Engineer: The target is a DUF1934 domain-containing protein from Streptococcus, possibly just one domain of it. Where does our nanobody sit?

Analyst: On a site formed mostly by beta strands, with a few adjoining loops. The structures and verdicts here all come from computation, and no affinity has been measured.

Engineer: The target sequence is MQIKIYNTIQMEEQTELIEEIHDCQWTNKGDYDYLIHQNSQNEKVVIKLNHKELVMTRFSNPKSIMRFLKGNLDFAAIPTSMGVQRLVTRTKTFQLDRDSQQLHLIYDLLTDPEADRPLASYDMRIAWGD

The starting nanobody is QVQLVESGGGLVQAGGSLRLSCAASGRISSTDPIGWFRQAPGKERESVAAIIEALGRIHYADSVKGRFTISRDNSKNTVYLQMNSLKPEDTAVYYCAAVNLLRSPHTGQGYYWGQGTQVTVSS

Structure prediction before any mutation:
Amino acid sequence: MQIKIYNTIQMEEQTELIEEIHDCQWTNKGDYDYLIHQNSQNEKVVIKLNHKELVMTRFSNPKSIMRFLKGNLDFAAIPTSMGVQRLVTRTKTFQLDRDSQQLHLIYDLLTDPEADRPLASYDMRIAWGD
Amino acid sequence: QVQLVESGGGLVQAGGSLRLSCAASGRISSTDPIGWFRQAPGKERESVAAIIEALGRIHYADSVKGRFTISRDNSKNTVYLQMNSLKPEDTAVYYCAAVNLLRSPHTGQGYYWGQGTQVTVSS
């Protein structure tokens, strides 16, 4: 089966669309779905999701972790050349449709919980299945 | 495609100074980490210094704190590394590298690397 990820990224004066299609393993365990794939750099990515939250873990060294809590703030830990950068996610839209196997996530990345202006804004759509 | 070109390396006596330059062929976003790595013979490549201008964050390796200063000139698309009080153990090939921080983190972020410039510190 496949996972399809479309992410529209809005930065100051630039819009970028990222499209990814990968082979995917899907497991349901309790209230959570786990979507497991390898990215274009051959790193394992695990997406854990339900109706309230999504956690995306990229198994680089060190790991990249992005957490999204419906209608709320959470955090991201993103590896860089100067160490792991901690940022804040602000989730504005979180719509899971399990019947059609689609998730629509609109979020901002912030420097801190009280930042007025986001570093970037994202419109991400995830679909999995055949 | 952004290309990075280092310059300013050379031979210097211990206690001396050098300034390295990293010129980018195109715009590097103020949100992107850009900085310097080095690799000595027989050793792994290590981070030296980096700056993320939009976050106001600067990082130095412990071994260079107080001696090296990173700075950025956006009008020239250039990042500098001022290296003072140089020691023989600073001898290495110095590489400039950048990465796109805000592009989808789940896709993984490749570094854009320069070709490197040799710094040799004689005792």
């Amino acid at each position: 089966m496949q996972i399809k990820i479309y992410n529209t990224i809005q930065m100051e004066e630039q819009t970028e669309l990222i499209e990814e299609i990968h082979d995917c393993q899907w497991t349901n365990k309790g209230d959570y779905d786990y979507l497991i794939h390898q990215n274009s750099q051959n790193e394992k990515v695990v997406i854990k999701l339900n109706h309230k939250e999504l956690v995306m873990t990229r198994f680089s060294n060190p790991k990249s972790i992005m957490r999204f809590l419906k209608g709320n703030l959470d955090f991201a830990a993103i590896p860089t050349s100067m160490g792991v950068q901690r940022l804040v996610t602000r989730t504005k839209t979180f719509q899971l449709d399990r019947d059609s196997q689609q998730l629509h996530l609109i979020y901002d990345l912030l420097t801190d919980p009280e930042a007025d202006r986001p570093l970037a804004s994202y419109d991400m759509r995830i679909a999995w299945g055949d | 495609q952004v290309q990075l070109v280092e310059s300013g390396g050379g031979l210097v006596q211990a206690g001396g100074s050098l300034r390295l330059s990293c010129a980018a062929s195109g715009r590097i976003s103020s949100t992107d980490p850009i900085g310097w790595f080095r690799q000595a013979p027989g050793k792994e490549r290590e981070s030296v210094a980096a700056i993320i201008e939009a976050l106001g964050r600067i990082h130095y390796a412990d071994s260079v704190k107080g001696r090296f200063t990173i700075s950025r000139d956006n009008s020239k698309n250039t990042v500098y590394l001022q290296m003072n009080s140089l020691k023989p153990e600073d001898t290495a090939v110095y590489y400039c590298a950048a990465v796109n921080l805000l592009r989808s983190p789940h896709t993984g972020q490749g570094y854009y690397w320069g070709q490197g410039t040799q710094v040799t510190v004689s005792s």

Numbering is sequential along each chain, with no antibody scheme. Each trial modifies the incumbent, the best design so far.

Trial one is L101H/R103L, in CDR3. Binder L101 rests against target I78, while R103 lies along target E16 and I18 and forms a salt bridge with E16. I'm tempted to drop it from the panel. Would that mean missing a better binder?

Analyst: No, drop it; predicted binding declines sharply. No reliable placement emerges, so the new contacts are unknown. Losing both a hydrophobic contact and a charge pair is a plausible cause.

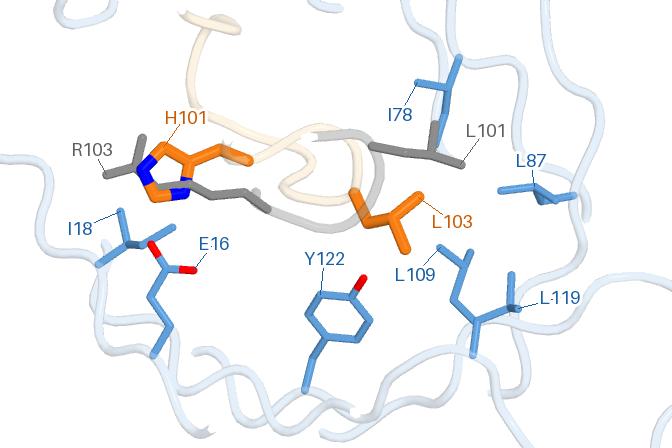
R103L and L101H near target E16, I18 and I78, with old side chains gray, new ones orange and target residues blue. The close-ups each come from a single predicted structure, whose polar contacts are dashed; the discussion ignores those that don't recur across predictions.

Engineer: Next is L55I/L102Y. In CDR2, L55 contacts target T111 and L119. In CDR3, L102 contacts target M11 and L119, and its backbone hydrogen-bonds to target Y122. Should I expect binding to stay intact, or change?

Analyst: Expect it to stay intact, with no gain to displace the incumbent. I55 keeps only T111. Y102 holds M11 and Y122, reaches target I9 and hydrogen-bonds to E16, but binder R103 loses its packing. Gains and losses may cancel.

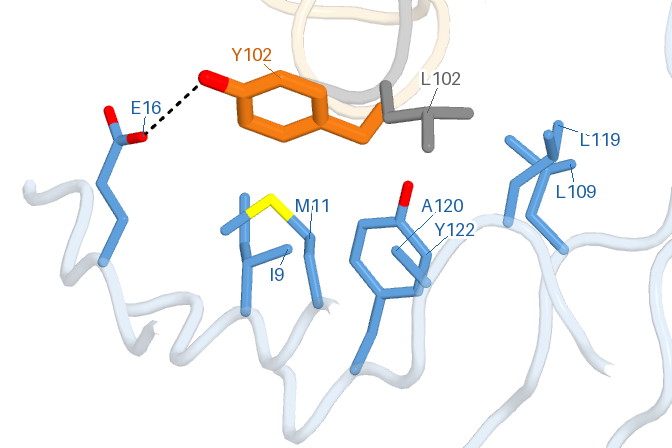
L102Y among target I9, M11, E16 and Y122.

Engineer: In CDR2, R57 hydrogen-bonds to target Q85; in CDR3, G110 grazes target Q41. True or false: R57S/G110K would cost some binding.

Analyst: False; predicted binding is retained, and the incumbent stays. S57 gives up the bond and merely brushes target M82, while K110 still grazes Q41. The Q85 bond may be dispensable, or offset by new polar contacts such as binder R27 with target E13.

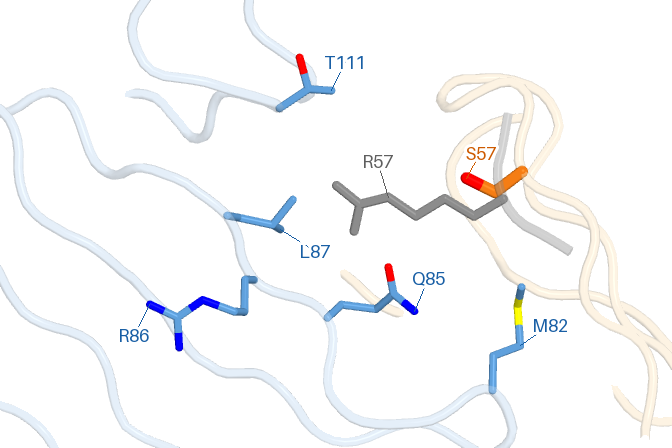
R57S near target M82 and Q85.

Engineer: R57Y/L101N replaces that same Q85 partner and the leucine against target I78. Does it give better affinity than the incumbent has?

Analyst: No, far poorer predicted affinity, and the complex cannot be placed with confidence. Both trials that put a polar residue at 101 end this way, suggesting it needs a hydrophobic side chain, though neither mutation there is isolated.

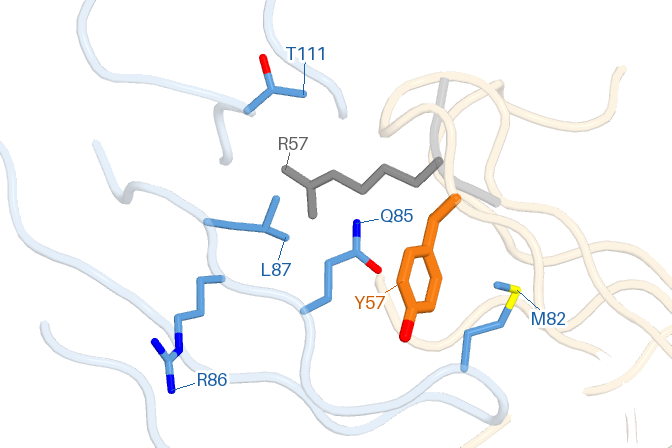
R57Y near target M82, Q85 and L87.

Engineer: In CDR1, P33 sits against target T80; in CDR2, H59 sits against target M82. Is P33E/H59Q better, worse or the same?

Analyst: Far better in the predictions, and it becomes the incumbent. E33 keeps T80 and hydrogen-bonds to both the backbone and side chain of target S81. Q59 still contacts M82. A carboxylate can accept bonds that proline's ring cannot, which likely helps, though Q59 may contribute.

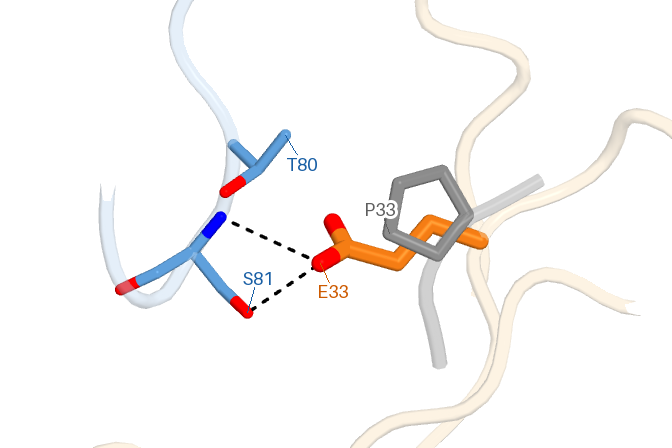
P33E beside target T80 and S81.

Engineer: Now S104A/G110K, in CDR3. S104 skims target I18 and E20, and G110 has no lasting contact. Would dropping it mean missing a better binder?

Analyst: Yes, keep it; it is predicted to bind better and takes over as incumbent. A104 has no consistent partner and K110 only brushes target Q41, so their contacts don't explain it. The loop may settle differently: binder T107 and Q109 gain backbone hydrogen bonds to Q41, and H106 gains target I5 while losing its bond to E20.

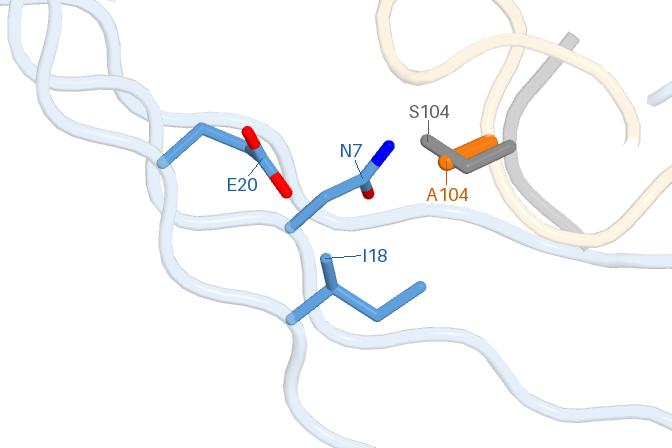
S104A near target N7, I18 and E20.

Engineer: In CDR1, T31 lightly touches target M11, E12 and L119, and E33 grips T80 and S81. R103 has its salt bridge. Will T31N/E33Q/R103P leave binding intact?

Analyst: No, predicted binding changes greatly for the worse. N31 remains marginal. Q33 bonds to S81's side chain but loses its backbone and T80. P103 abandons E16 and I18, and proline may also strain the loop. Weakening two anchors together probably explains the drop.

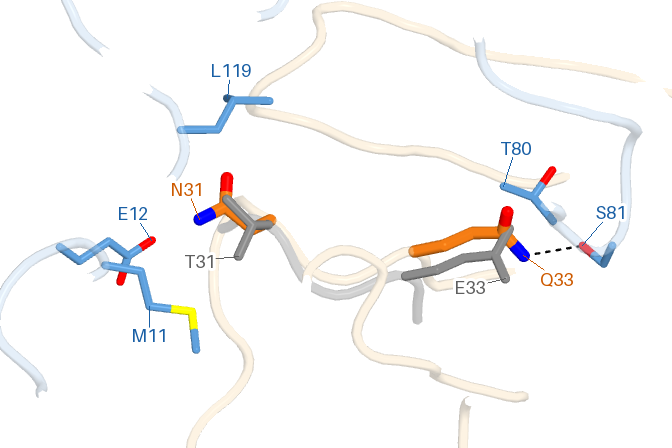
E33Q and T31N near target M11, E12, T80 and S81.

Engineer: L102 now contacts target L119 and bonds to Y122. G108, also in CDR3, skims target N39, Q41, E43 and R58. True or false: L102W/G108T costs binding.

Analyst: True, predicted binding is lost. W102 keeps Y122 but trades L119 for target I78, L87 and L109. T108 stays peripheral, and binder T107 loses its Q41 bond. Either the bulky indole or the loss of glycine's flexibility could disturb the loop.

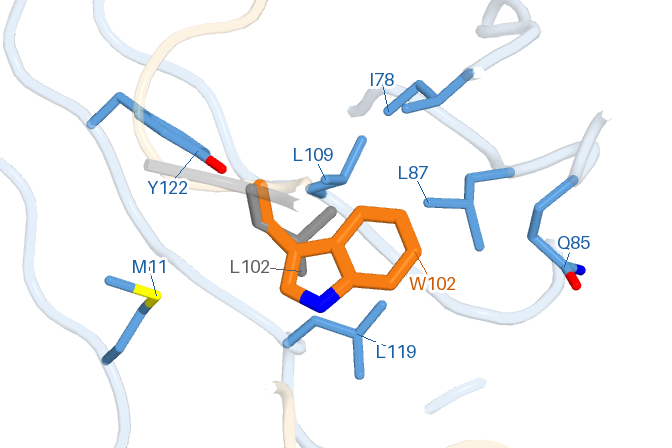
L102W among target I78, L87, L109 and Y122.

Engineer: S30H/L102V changes that leucine and CDR1's S30, which hydrogen-bonds to target E12 through backbone and side chain. Does affinity improve?

Analyst: No, modelled affinity is poorer. H30 keeps side-chain contact with E12 but loses the backbone bond. V102 retains L119 and Y122 and adds target M11, L109 and A120. However, binder H106 loses target I5 and N39, and T107 loses E20, which may outweigh that local gain.

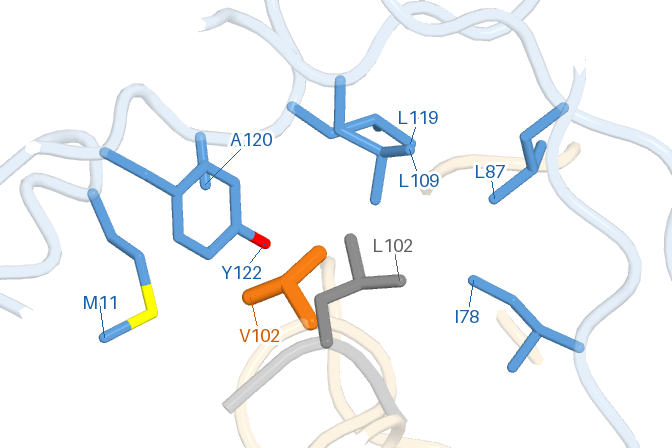
L102V among target M11, L109, L119 and A120.

Engineer: Q59 rests against target M82, and R103 still pairs with E16 and lies along I18. How does Q59H/R103I compare with the incumbent?

Analyst: It is predicted to be worse. H59 keeps M82 and I103 keeps E16 and I18, but the salt bridge goes, as does binder T107's bond to Q41. A hydrocarbon side chain seems a poor substitute for a positive charge beside glutamate.

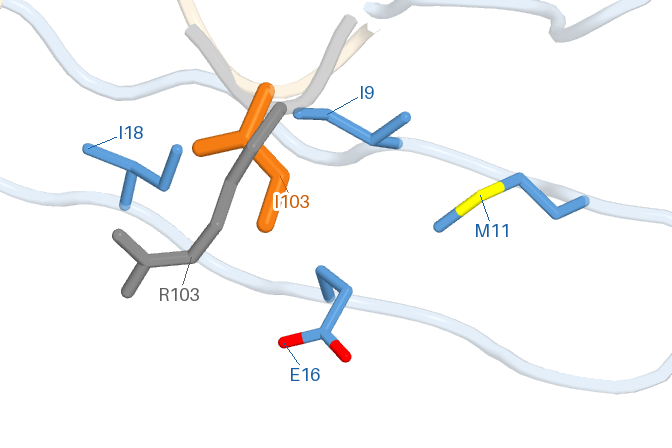
R103I beside target E16 and I18.

Engineer: T31I/L55V alters T31, at the fringe of target M11, E12 and L119, and L55, which spans target Q85, T111 and L119. If I drop it, do I miss a better binder?

Analyst: No, drop it; computed binding declines. I31 finds no steady partner, V55 keeps only Q85, and binder S30 loses a bond to E12. Valine may be too short to span that patch.

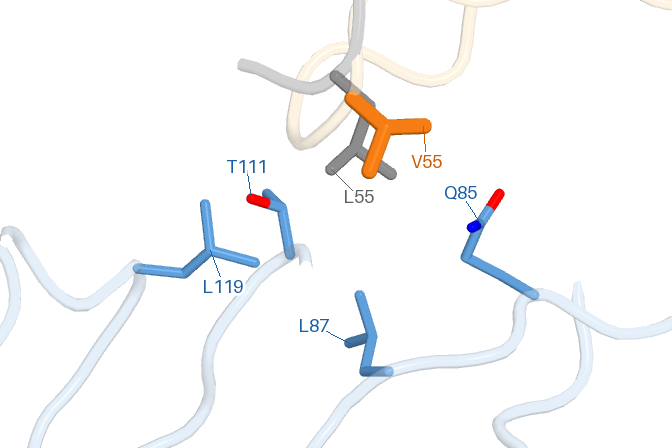
L55V near target Q85, T111 and L119.

Engineer: CDR1's S29 and S30 both hydrogen-bond to target E12, and L55 spans the same patch. Should I expect S29D/S30Y/L55M to change binding?

Analyst: Yes, expect a change for the worse. D29 and Y30 make no hydrogen bonds to E12, although Y30 leans against it, and aspartate may be repelled by its charge. M55 keeps Q85 but swaps T111 and L119 for target L87, which could also matter.

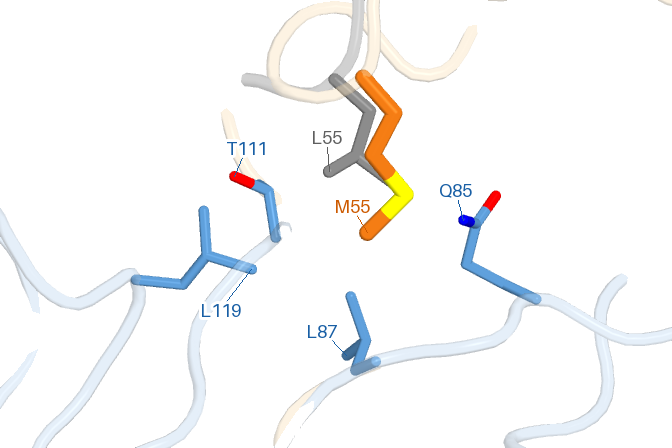
L55M near target Q85, L87, T111 and L119.

Engineer: Q59 contacts target M82, L102 contacts L119 and Y122, and CDR3's Y111 brushes target T80 and S81. True or false: Q59L/L102I/Y111R costs binding.

Analyst: False; it gains predicted binding and is the new incumbent. L59 gives M82 a hydrophobic partner. I102 keeps its predecessor's contacts and adds target M11 and L109, and binder T31 also reaches M11. R111 stays marginal. Better nonpolar packing is a reasonable inference, but V102 made similar contacts in a design that declined, so I102 cannot take sole credit.

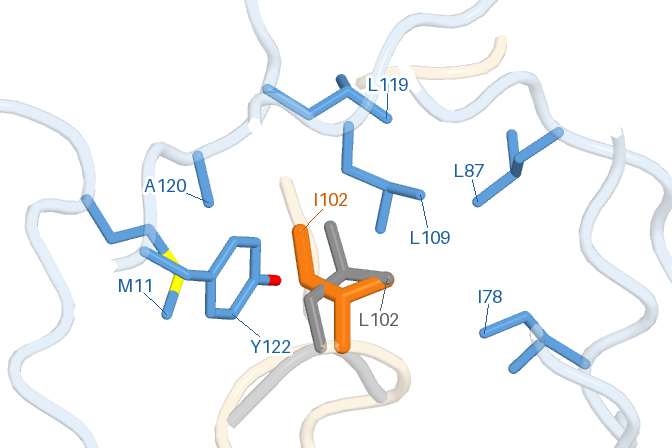
L102I among target M11, L109, L119 and Y122.

Engineer: L55 now contacts target Q85 and L119. In CDR3, P105 sits against target M66, its backbone bonded to target R58. Does L55K/P105W give better affinity?

Analyst: No, much poorer predicted affinity. K55 leaves its old partners and hydrogen-bonds to the backbone of target R86 and T111. W105 keeps M66, but the R58 bond shifts to binder A104, and I102 loses its Y122 bond. Replacing rigid proline with a large ring may displace CDR3.

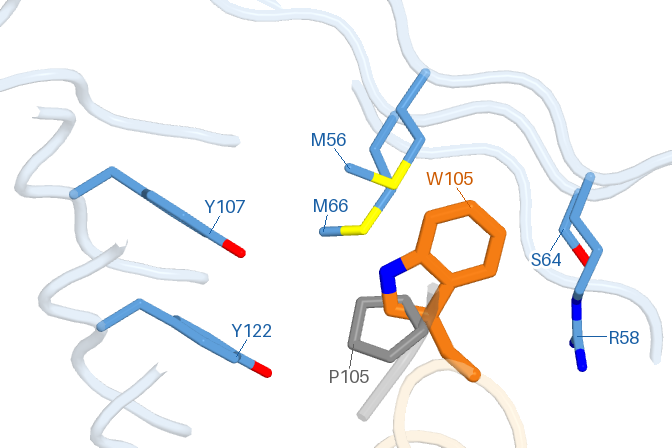
P105W near target M56, R58 and M66.

Engineer: L59 contacts target M82, R103 holds E16 and I18, and R111 skims T80 and S81. Is L59H/R103I/R111Y better, worse or the same?

Analyst: Far worse, as modelled. H59 keeps M82 and Y111 only grazes S81. I103 contacts M11, E16 and I18 without a salt bridge, and binder E33 and S47 lose contacts with T80 and S81, respectively. The missing charge is again suspect, alongside the two reversions.

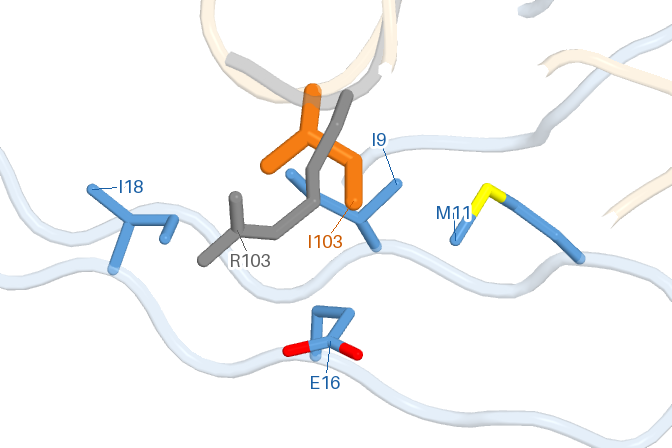
R103I beside target M11, E16 and I18.

Engineer: E33P/R103I changes the glutamate gripping target T80 and S81 and the arginine paired with E16. Would dropping it mean missing a better binder?

Analyst: No; predicted binding falls steeply. P33 keeps only T80. I103 leaves E16 and I18 for M11 and a backbone bond to Y122, while binder I102 loses M11. Removing both polar anchors is the likely cause.

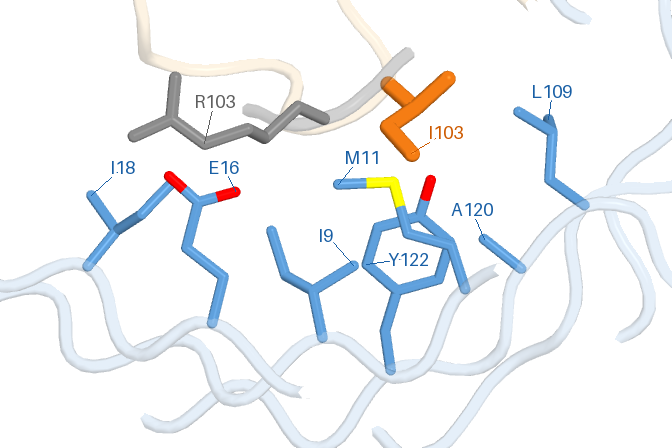
R103I near target M11, E16, I18 and Y122.

Engineer: Which design is best overall?

Analyst: The one from trial thirteen, carrying P33E/H59L/L102I/S104A/G110K/Y111R. It is predicted to bind far better than the start, with a confidently modelled interface.

Its sequence is QVQLVESGGGLVQAGGSLRLSCAASGRISSTDEIGWFRQAPGKERESVAAIIEALGRILYADSVKGRFTISRDNSKNTVYLQMNSLKPEDTAVYYCAAVNLIRAPHTGQKRYWGQGTQVTVSS

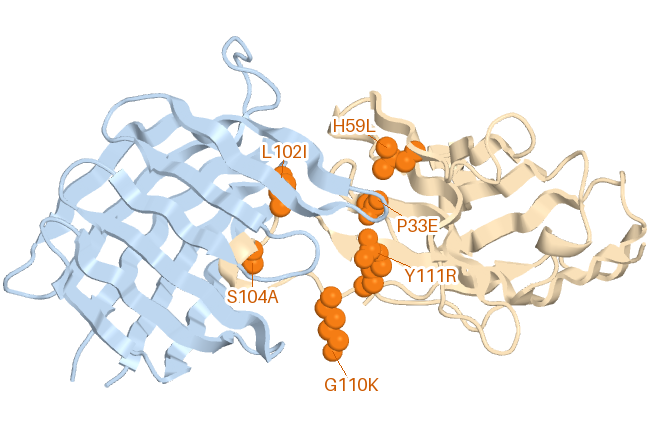
The final complex, target pale blue and binder pale orange, with side chains that differ from the start as orange spheres.

Engineer: What does this target want from a binder?

Analyst: The predictions favor polar anchors alongside hydrophobic packing, though every mutation comes with others, so individual preferences are inferred. Target S81 suits glutamate at binder 33, supported by framework F37 and S47. Target E16 suits arginine at 103, and E12 suits serines at 29 and 30.

Among nonpolar positions, they favor isoleucine at 102 against target M11, L109 and L119, with its backbone bonded to Y122. They favor leucine at 55 against Q85 and L119, at 59 against M82, and at 101 near I78 and T80. P105 and H106 seat CDR3 on the strands, and the following backbone engages Q41.

They disfavor removing the charge at 33 or 103, placing polar residues at 101, putting tryptophan at 102 or 105, and disrupting CDR1's hydrogen bonds to target E12.